# Changing a minibinder for a Salinicola lytic transglycosylase

This site on a lytic transglycosylase from Salinicola poses a mixed chemical problem. Leucines, prolines and aromatic rings lie among exposed backbone groups, arginines and amides, so a binder has to cover nonpolar surface while leaving polar groups with a partner or access to water. All structures and binding outcomes described here are computed predictions rather than measurements.

Target sequence: MRFMRDVEMIGSGRYPLRVRLAWGAHVSDAFVDALFALAARFGWSLDHVNWLMACMAFETGRTFDPAVRNAAGSGATGLIQFMPLTARGLGTTTDALAAMTAVEQLAFVEDYFRPYHRRISTLPDMYLAILLPAYVGRPGGAVLFTEGRVSYRQNAGLDADNDGRITKDEAAQRVQEMLIEGLRPAHARDVWQEEVAA

Starting binder sequence: MREEFEKLLEETKNDFLKVMEELEEAESEDSDATPEEIKELEKKVSIIFYELAKFYFMLAAKFGPDFLEEYEEVDELF

This is the structural model for those sequences.
Amino acid sequence: MRFMRDVEMIGSGRYPLRVRLAWGAHVSDAFVDALFALAARFGWSLDHVNWLMACMAFETGRTFDPAVRNAAGSGATGLIQFMPLTARGLGTTTDALAAMTAVEQLAFVEDYFRPYHRRISTLPDMYLAILLPAYVGRPGGAVLFTEGRVSYRQNAGLDADNDGRITKDEAAQRVQEMLIEGLRPAHARDVWQEEVAA
Amino acid sequence: MREEFEKLLEETKNDFLKVMEELEEAESEDSDATPEEIKELEKKVSIIFYELAKFYFMLAAKFGPDFLEEYEEVDELF
């Protein structure tokens, strides 16, 4: 896989690729395999994979539990907190998603990201694909919520500089922190891959 | 199946607009709504807002540019 290449060609051979998967200590080998297969189908880099892992850690409270439900009673469920209508649009339900393994649920994560995958080039893009897809591909300074609107009041904690505006980068700040945390040795996993020299 | 999704989108849009009106009324000077009632309405608005946005953009991706033109009024809510 392209994003797993970090090899030095010496003579006729290759050395194992080592990549660090954020939050990789919290998921099964089967999940890691499915995740990298998904990334290969989208042409996603290791950066994309780690952004997605950070988003899923944030959405699940670091558990990666496919059955986790939002405490507020919204019906949001699983790895990316699928909303009920979103689940219906993907041909499933939140109850069915909650009954899946995390590996099985990744197929629906893939289907969800399919319309956006080519326009995701930053961690804020990855997170906004989940939160407010209209903002995928927009600059980090794009304003999501402005003071005086109901949406701002409900998200005021995201206004990092308290200027009455919540930008795309500000909305993604907690997911950025989740990425940093997930790369710590206690949470990360080194993923090894060999490539045969031609 | 497009027709069923469009019906769900329309219903969700109408629900959002209705809860927005309820919130506006609850926040008006003449209202007896408690701070707790207003907070519950704000929570309900937030839930419907995010569900509508995610569903709308998923349908826009599925059905292409004629869908975007047909539902421009939904797009303007975001």

The binder has 78 residues, and its second helix supplies most of the interface. That helix runs from target Arg153 and Gln154, past target Leu131 and Leu132, to target Gly89 and Pro115. The first helix adds contacts at both ends. Every change is to the binder, and each design is made from and compared with the reference, the best design so far.

Design 1. Phe5Gln/Glu42Gln/Lys54Met ranks far worse than the starting reference. In the reference, Phe5 rests on target Arg88 and Gly89, Glu42 forms a salt bridge with target Arg153, and Lys54 hydrogen-bonds to the backbone of target Ile130. The changes remove a ring, a negative charge and a hydrogen-bond donor together. The new complex cannot be placed reliably, so which loss matters is unclear.

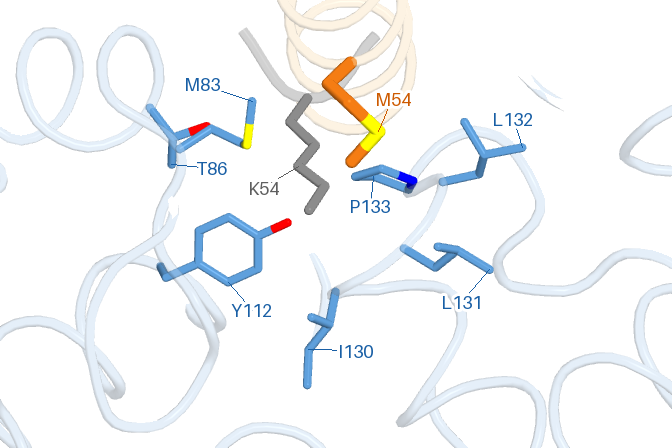
Lys54Met near target Tyr112, Ile130 and Leu131, with the old side chain gray, the new one orange and target residues blue. Only one of the repeated predictions is pictured each time, with dashes for its possible hydrogen bonds; the text follows the consensus of the predictions, so the two can differ.

Design 2. Leu8Glu/Glu51Tyr/Met58His is strongly disfavored by the calculation. Leu8 and Glu51 originally touch target Leu85, with Glu51 also hydrogen-bonding to its backbone, while Met58 covers target Thr86, Gly89 and Leu90. No dependable binding mode emerges. Polar groups at 8 and 58 may suit this leucine-bearing helix poorly, and tyrosine may not reproduce the glutamate's bond.

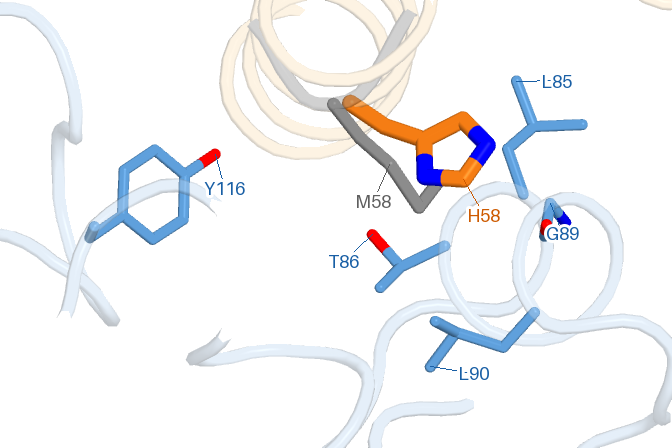
Met58His, overlaid on the reference pose, beside target Thr86, Gly89 and Leu90.

Design 3. Phe49His/Lys62Gln underperforms by a wide margin in silico. Phe49 in the reference lies against target Leu132 and Phe145, and Lys62 donates a hydrogen bond to the backbone of target Gly89. A more polar ring and a shorter, neutral donor could weaken both contacts, although the variant's position is too uncertain to show this.

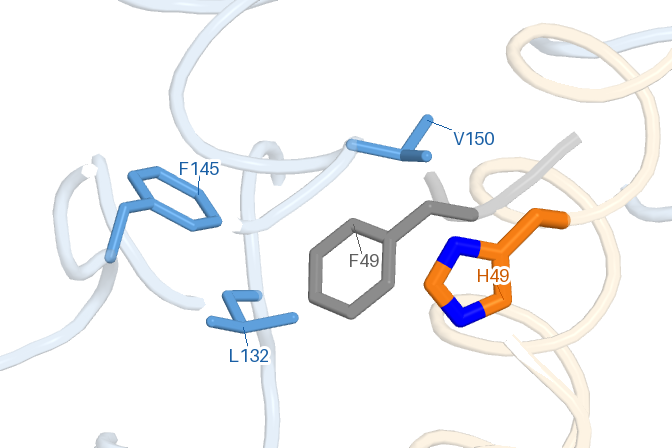
Phe49His with target Leu132, Phe145 and Val150.

Design 4. Ser46Arg/Lys62His/Phe78Ile is expected to reduce affinity sharply. Before the changes, Ser46 sits against target Gln154, Lys62 bonds to target Gly89, and the terminal Phe78 grazes target Tyr135. The new contacts are unresolved. Arginine may be too large for the serine's place, and histidine may lack the lysine's reach.

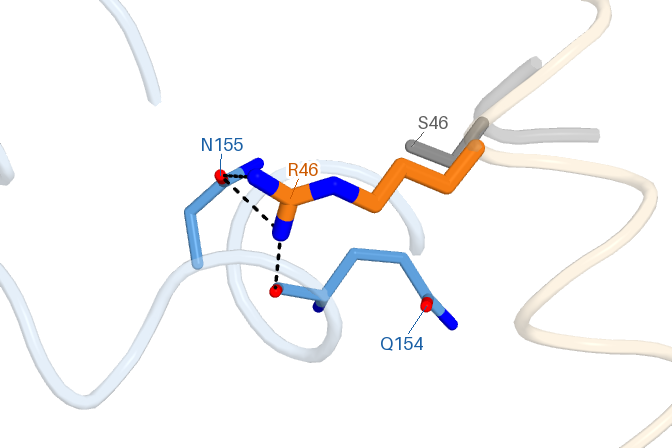
Ser46Arg beside target Gln154 and Asn155.

Design 5. With Leu8Tyr/Met58Tyr, the binder ranks far worse. Both original side chains meet the same target helix, Leu8 at target Leu85 and Met58 around target Gly89. The prediction gives no trustworthy arrangement for the tyrosines. Their rigid, bulky rings plausibly follow this surface less well than aliphatic chains do.

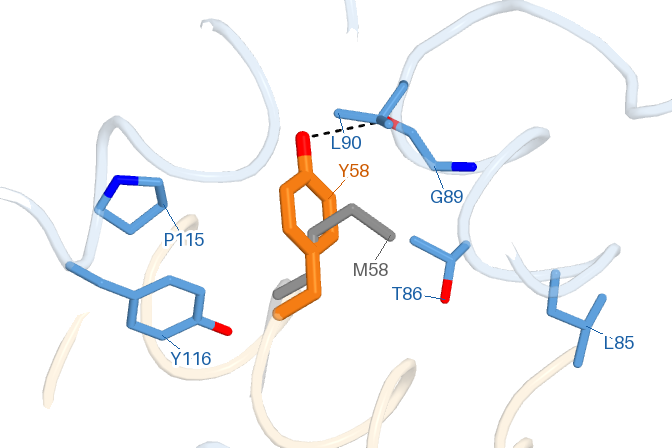
Met58Tyr among target Thr86, Gly89, Leu90 and Tyr116.

Design 6. Phe5Leu/Glu27Asp/Phe57Trp ranks about the same, and the starting design remains the reference. Leu5 only brushes target Gly89, where phenylalanine covers both it and target Arg88. Asp27 keeps the salt bridge to target Arg153, and Trp57 takes over the contact with target Pro133 and Ala134. These positions seem to allow some variation in size, unless opposing effects cancel.

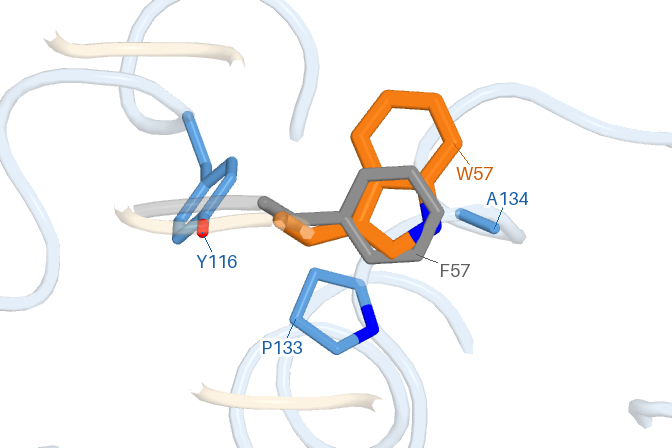
Phe57Trp with target Tyr116, Pro133 and Ala134.

Design 7. Lys43Glu/Lys54Ile/Phe57Asn is expected to enhance affinity greatly and becomes the reference. Position 54 trades its hydrogen bond to the backbone of target Ile130 for packing against target Tyr112, which binder Met58 now also reaches. Asn57 still meets target Pro133 and Ala134, while position 43 moves from a faint contact with target Ala72 to one with target Gln154.

Isoleucine may avoid the cost of burying a charge among nonpolar groups, and Glu43 may complement the arginines at its end of the site. No change is isolated, however. Methionine at 54 accompanies a large loss in design 1, so removing that charge does not guarantee a gain.

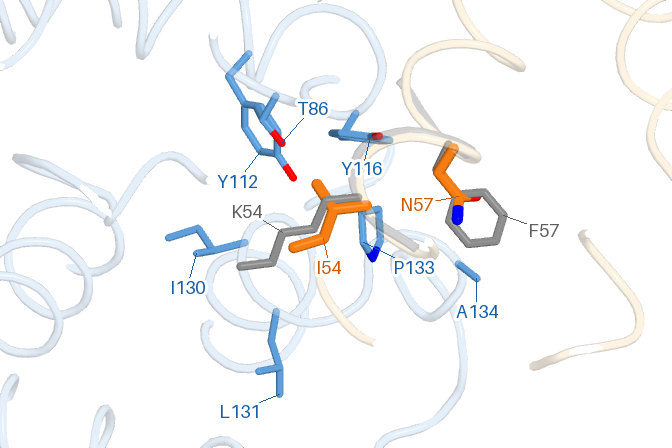
Lys54Ile and Phe57Asn near target Tyr112, Ile130, Pro133 and Ala134.

Design 8. Tyr50Phe/Asn57His outperforms design 7 in silico, and both changes are carried forward into the new reference. Phe50 keeps the ring's contacts with target Leu131, Leu132 and Phe145 but gives up the hydrogen bond to target Asn155. His57 stays on target Pro133 and Ala134.

Elsewhere, binder Glu42 gains packing on target Val150 and a hydrogen bond to target Gln154, and Ile54 reaches target Thr86. Binder Met20, Ser46 and Phe49 lose their packing on target Val150, Gln154 and Phe145, respectively. The tyrosine hydroxyl may not repay the cost of leaving water, though the gain could equally come from His57.

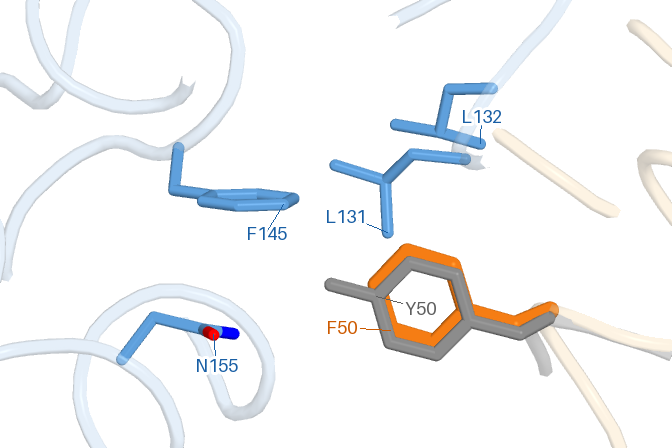
Tyr50Phe with target Leu131, Leu132, Phe145 and Asn155.

Design 9. Phe50Leu/Phe55Asn/Tyr71Phe is heavily disfavored by the calculation. In the reference, Phe50 covers the patch around target Leu132, Phe55 rests on target Leu85, and Tyr71 skims target Leu132 and Ala134. Replacing two interface rings with smaller groups probably sacrifices nonpolar packing, but there is no reliable model of the complex to confirm it.

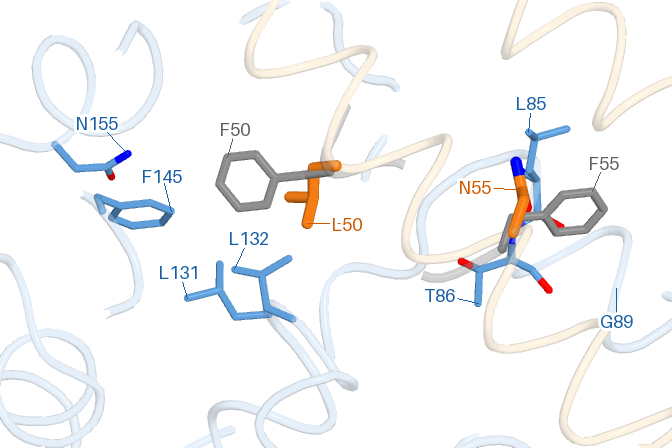
Phe50Leu and Phe55Asn, superimposed on the reference pose, with target Leu85, Leu131, Leu132 and Phe145.

Design 10. Ser46Tyr/His57Ile ranks far worse. Ser46 lies just within reach of target Gln154 in the reference, and His57 sits on target Pro133 and Ala134; neither replacement can be located with confidence. Position 57 has accepted quite different side chains, so suspicion falls more on bulk at 46, as in design 4.

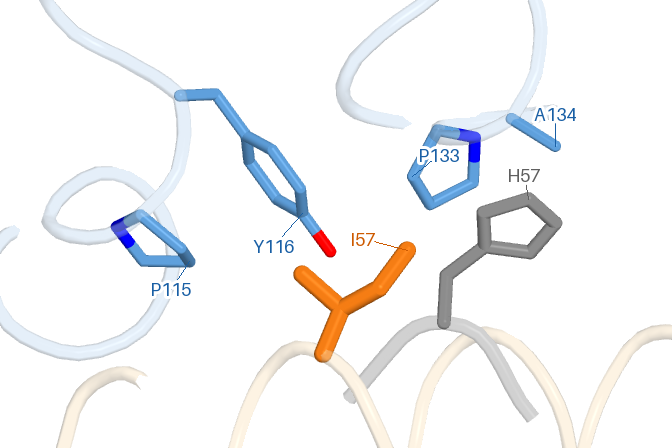
His57Ile beside target Pro115, Tyr116, Pro133 and Ala134.

Design 11. For Glu42Ser/Glu43Leu/Glu51Gly, a large reduction in affinity is expected. Ser42 loses the salt bridge to target Arg153 and the hydrogen bond to target Gln154. Gly51 loses the bond to the backbone of target Leu85 and scarcely reaches that residue or target Met83, while position 43 remains peripheral. New contacts, including a salt bridge from binder Glu4 to target Arg88, apparently cannot replace what Glu42 and Glu51 provide.

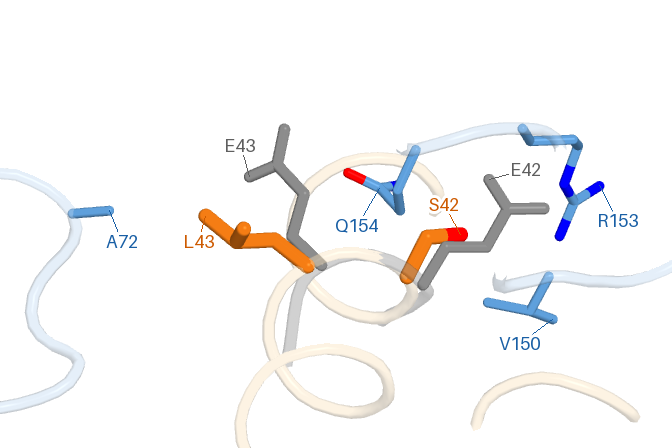
Glu42Ser and Glu43Leu with target Ala72, Val150, Arg153 and Gln154.

Design 12. Lys62Gln/Leu77Trp/Phe78Leu underperforms severely in silico. Gln62 loses the hydrogen bond and packing at target Gly89, and Trp77 loses a marginal contact with target Arg149. Leu78 still meets target Val150 and hydrogen-bonds through its backbone to target Arg149, but exchanges packing on target Ser151 for another such bond. Losing Lys62 is a plausible cause, consistent with designs 3 and 4, although it never changes alone.

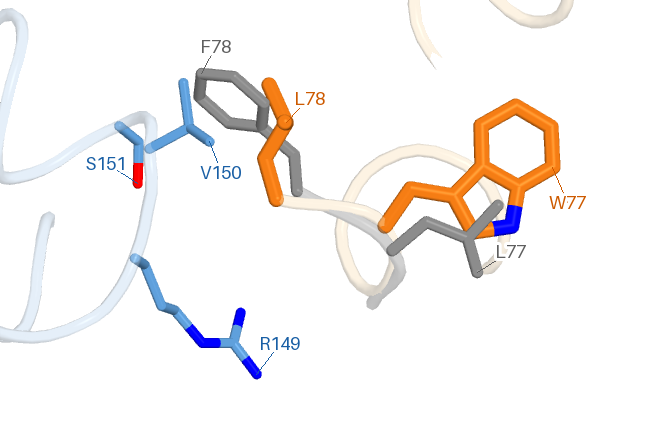
Leu77Trp and Phe78Leu near target Arg149, Val150 and Ser151.

Design 13. Ile47Val/Phe50Met/Asp75Glu ranks much worse than the reference. Val47 still touches target Ser74, Met50 retains the ring's target partners, and Glu75 loses only a glancing contact with target Arg149. Binder Glu42, however, loses its packing on target Val150 and Gln154 and its hydrogen bond to the latter. Flexible methionine may seat the helix differently from a flat ring, but the contacts at the changed positions explain little.

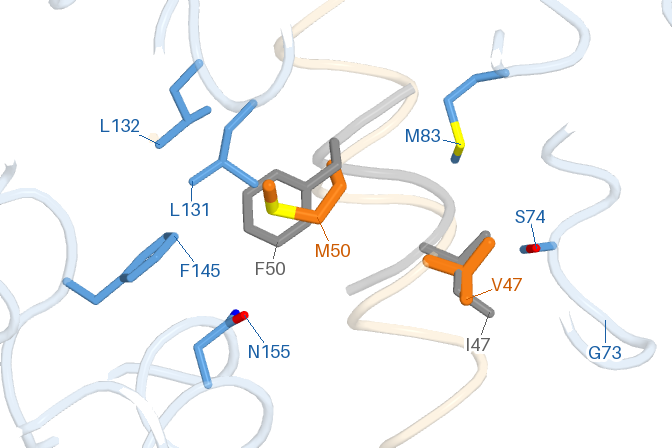
Ile47Val and Phe50Met with target Ser74, Leu131, Leu132 and Phe145.

Design 14. Thr12Ile/Tyr71Phe is strongly disfavored by the calculation. Ile12 lies on target Leu85 just as threonine does, and Phe71 loses a slight touch on target Leu132 and Ala134. These local differences do not account for so large a drop. The effect may be indirect: although some contacts form elsewhere, binder Glu42 and Ile54 stop packing on target Val150 and Pro133, respectively, and Lys62 loses its bond to target Gly89.

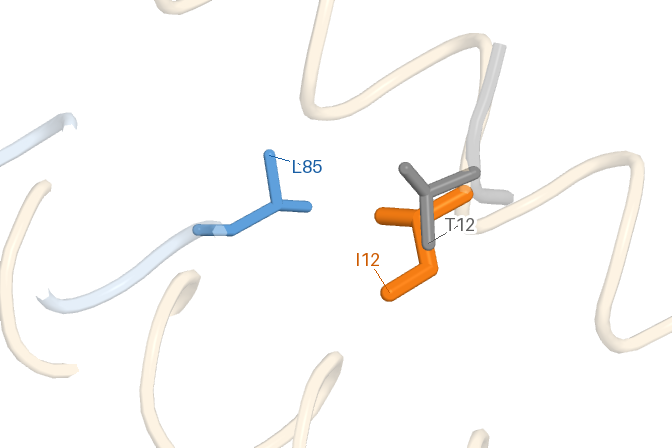
Thr12Ile next to target Leu85.

Design 15. Ile54Tyr/Tyr71Ile is expected to reduce affinity greatly. Ile54 in the reference fits among target Thr86, Tyr112 and Pro133, whereas Tyr71 is at the fringe of the interface. The variant has no well-defined placement. Tyrosine may overfill the space at 54, but Tyr71 is also replaced in designs 9 and 14 and could matter more than its contacts suggest.

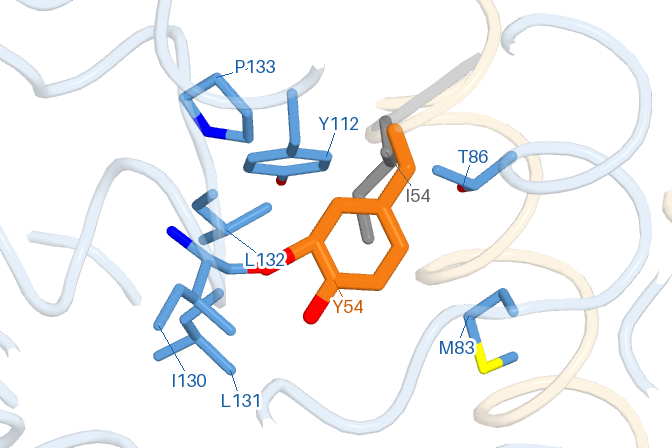
Ile54Tyr among target Thr86, Tyr112, Ile130 and Pro133.

Design 16. Glu43Gln/Glu51Tyr/Phe55Glu substantially underperforms in silico. Glu43 makes little contact in the reference, but Glu51 and Phe55 both engage target Leu85, with the carboxylate at its backbone. The changes roughly swap acid and ring, which could remove the hydrogen bond and put a charge against leucine. This remains an inference, since the new geometry is uncertain.

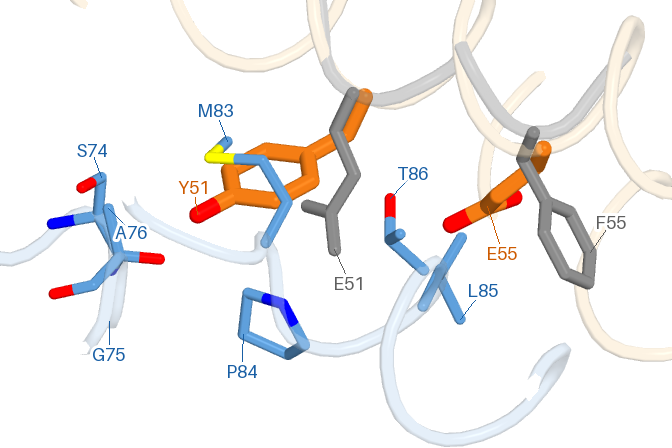
Glu51Tyr and Phe55Glu, overlaid on the reference pose, near target Met83, Pro84 and Leu85.

Design 17. Leu8Val/His57Ser is neither clearly favored nor disfavored by the calculation, and the reference is kept. Val8 holds target Leu85 but no longer target Arg88, and Ser57 holds target Pro133 but no longer target Ala134. Smaller side chains appear sufficient here, which suggests that the lost contacts contribute little.

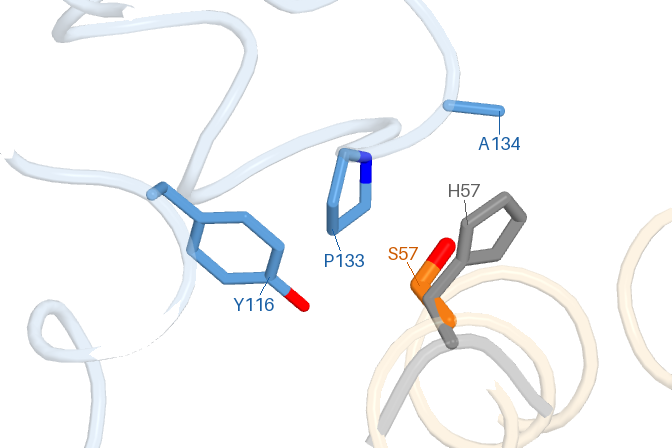
His57Ser with target Tyr116, Pro133 and Ala134.

Design 18. Glu42Lys/Ile47Phe ranks worse. Reversing the charge at 42 removes the salt bridge with target Arg153 and leaves the lysine grazing target Gly157. Phe47 keeps the contact with target Ser74 and adds target Met83 and Pro84. The binder also shifts, with Ile54 leaving target Pro133 and Phe78 no longer packing on target Val150 and Ser151. Either charge repulsion or the larger ring could drive this movement.

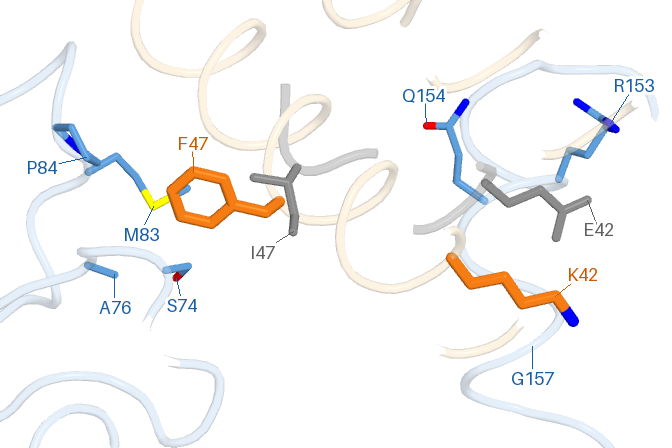
Glu42Lys and Ile47Phe with target Ser74, Met83, Pro84, Arg153 and Gly157.

The best design overall is design 8, which differs from the start by Lys43Glu/Tyr50Phe/Lys54Ile/Phe57His. It ranks far better than the starting binder, and its interface is predicted with confidence.

Final binder sequence: MREEFEKLLEETKNDFLKVMEELEEAESEDSDATPEEIKELEEKVSIIFFELAIFYHMLAAKFGPDFLEEYEEVDELF

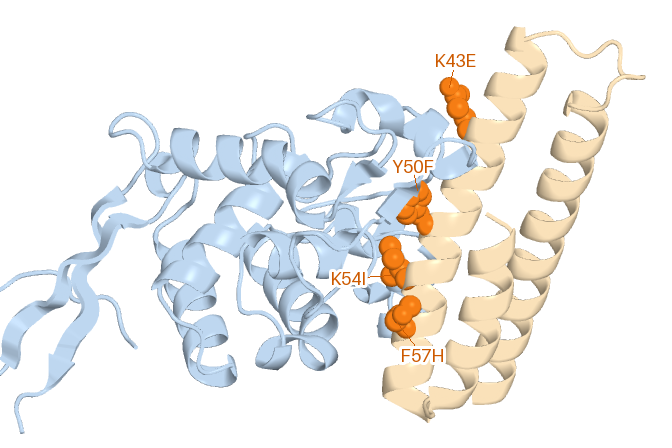
The whole final complex, with the target pale blue, the binder pale orange and the side chains that differ from the start as orange spheres.

The predictions favor a nonpolar center on the binder's second helix. Phenylalanine at 50 covers target Leu131, Leu132 and Phe145, and compact isoleucine at 54 sits among target Thr86, Tyr112 and Pro133. A ring at 55 and flexible methionine at 58 follow the target helix from Leu85 to Leu90.

Around this center, they favor charged side chains with specific partners: Glu42 for target Arg153 and Gln154, an acid at 27 for the same arginine, Glu51 for the backbone of target Leu85, and Lys62 for the backbone of target Gly89. Binder positions 5 and 8 appear to accept smaller nonpolar residues, and position 57 accommodates several sizes and polarities.

The calculation disfavors designs that remove Glu42, Glu51 or Lys62, put bulky residues at 46, place tyrosine at 8, 54 or 58, give up the rings at 50 or 55, or replace binder Tyr71. Because every design combines changes, these preferences are inferred from patterns, and the ones that recur across several designs are the safest to follow.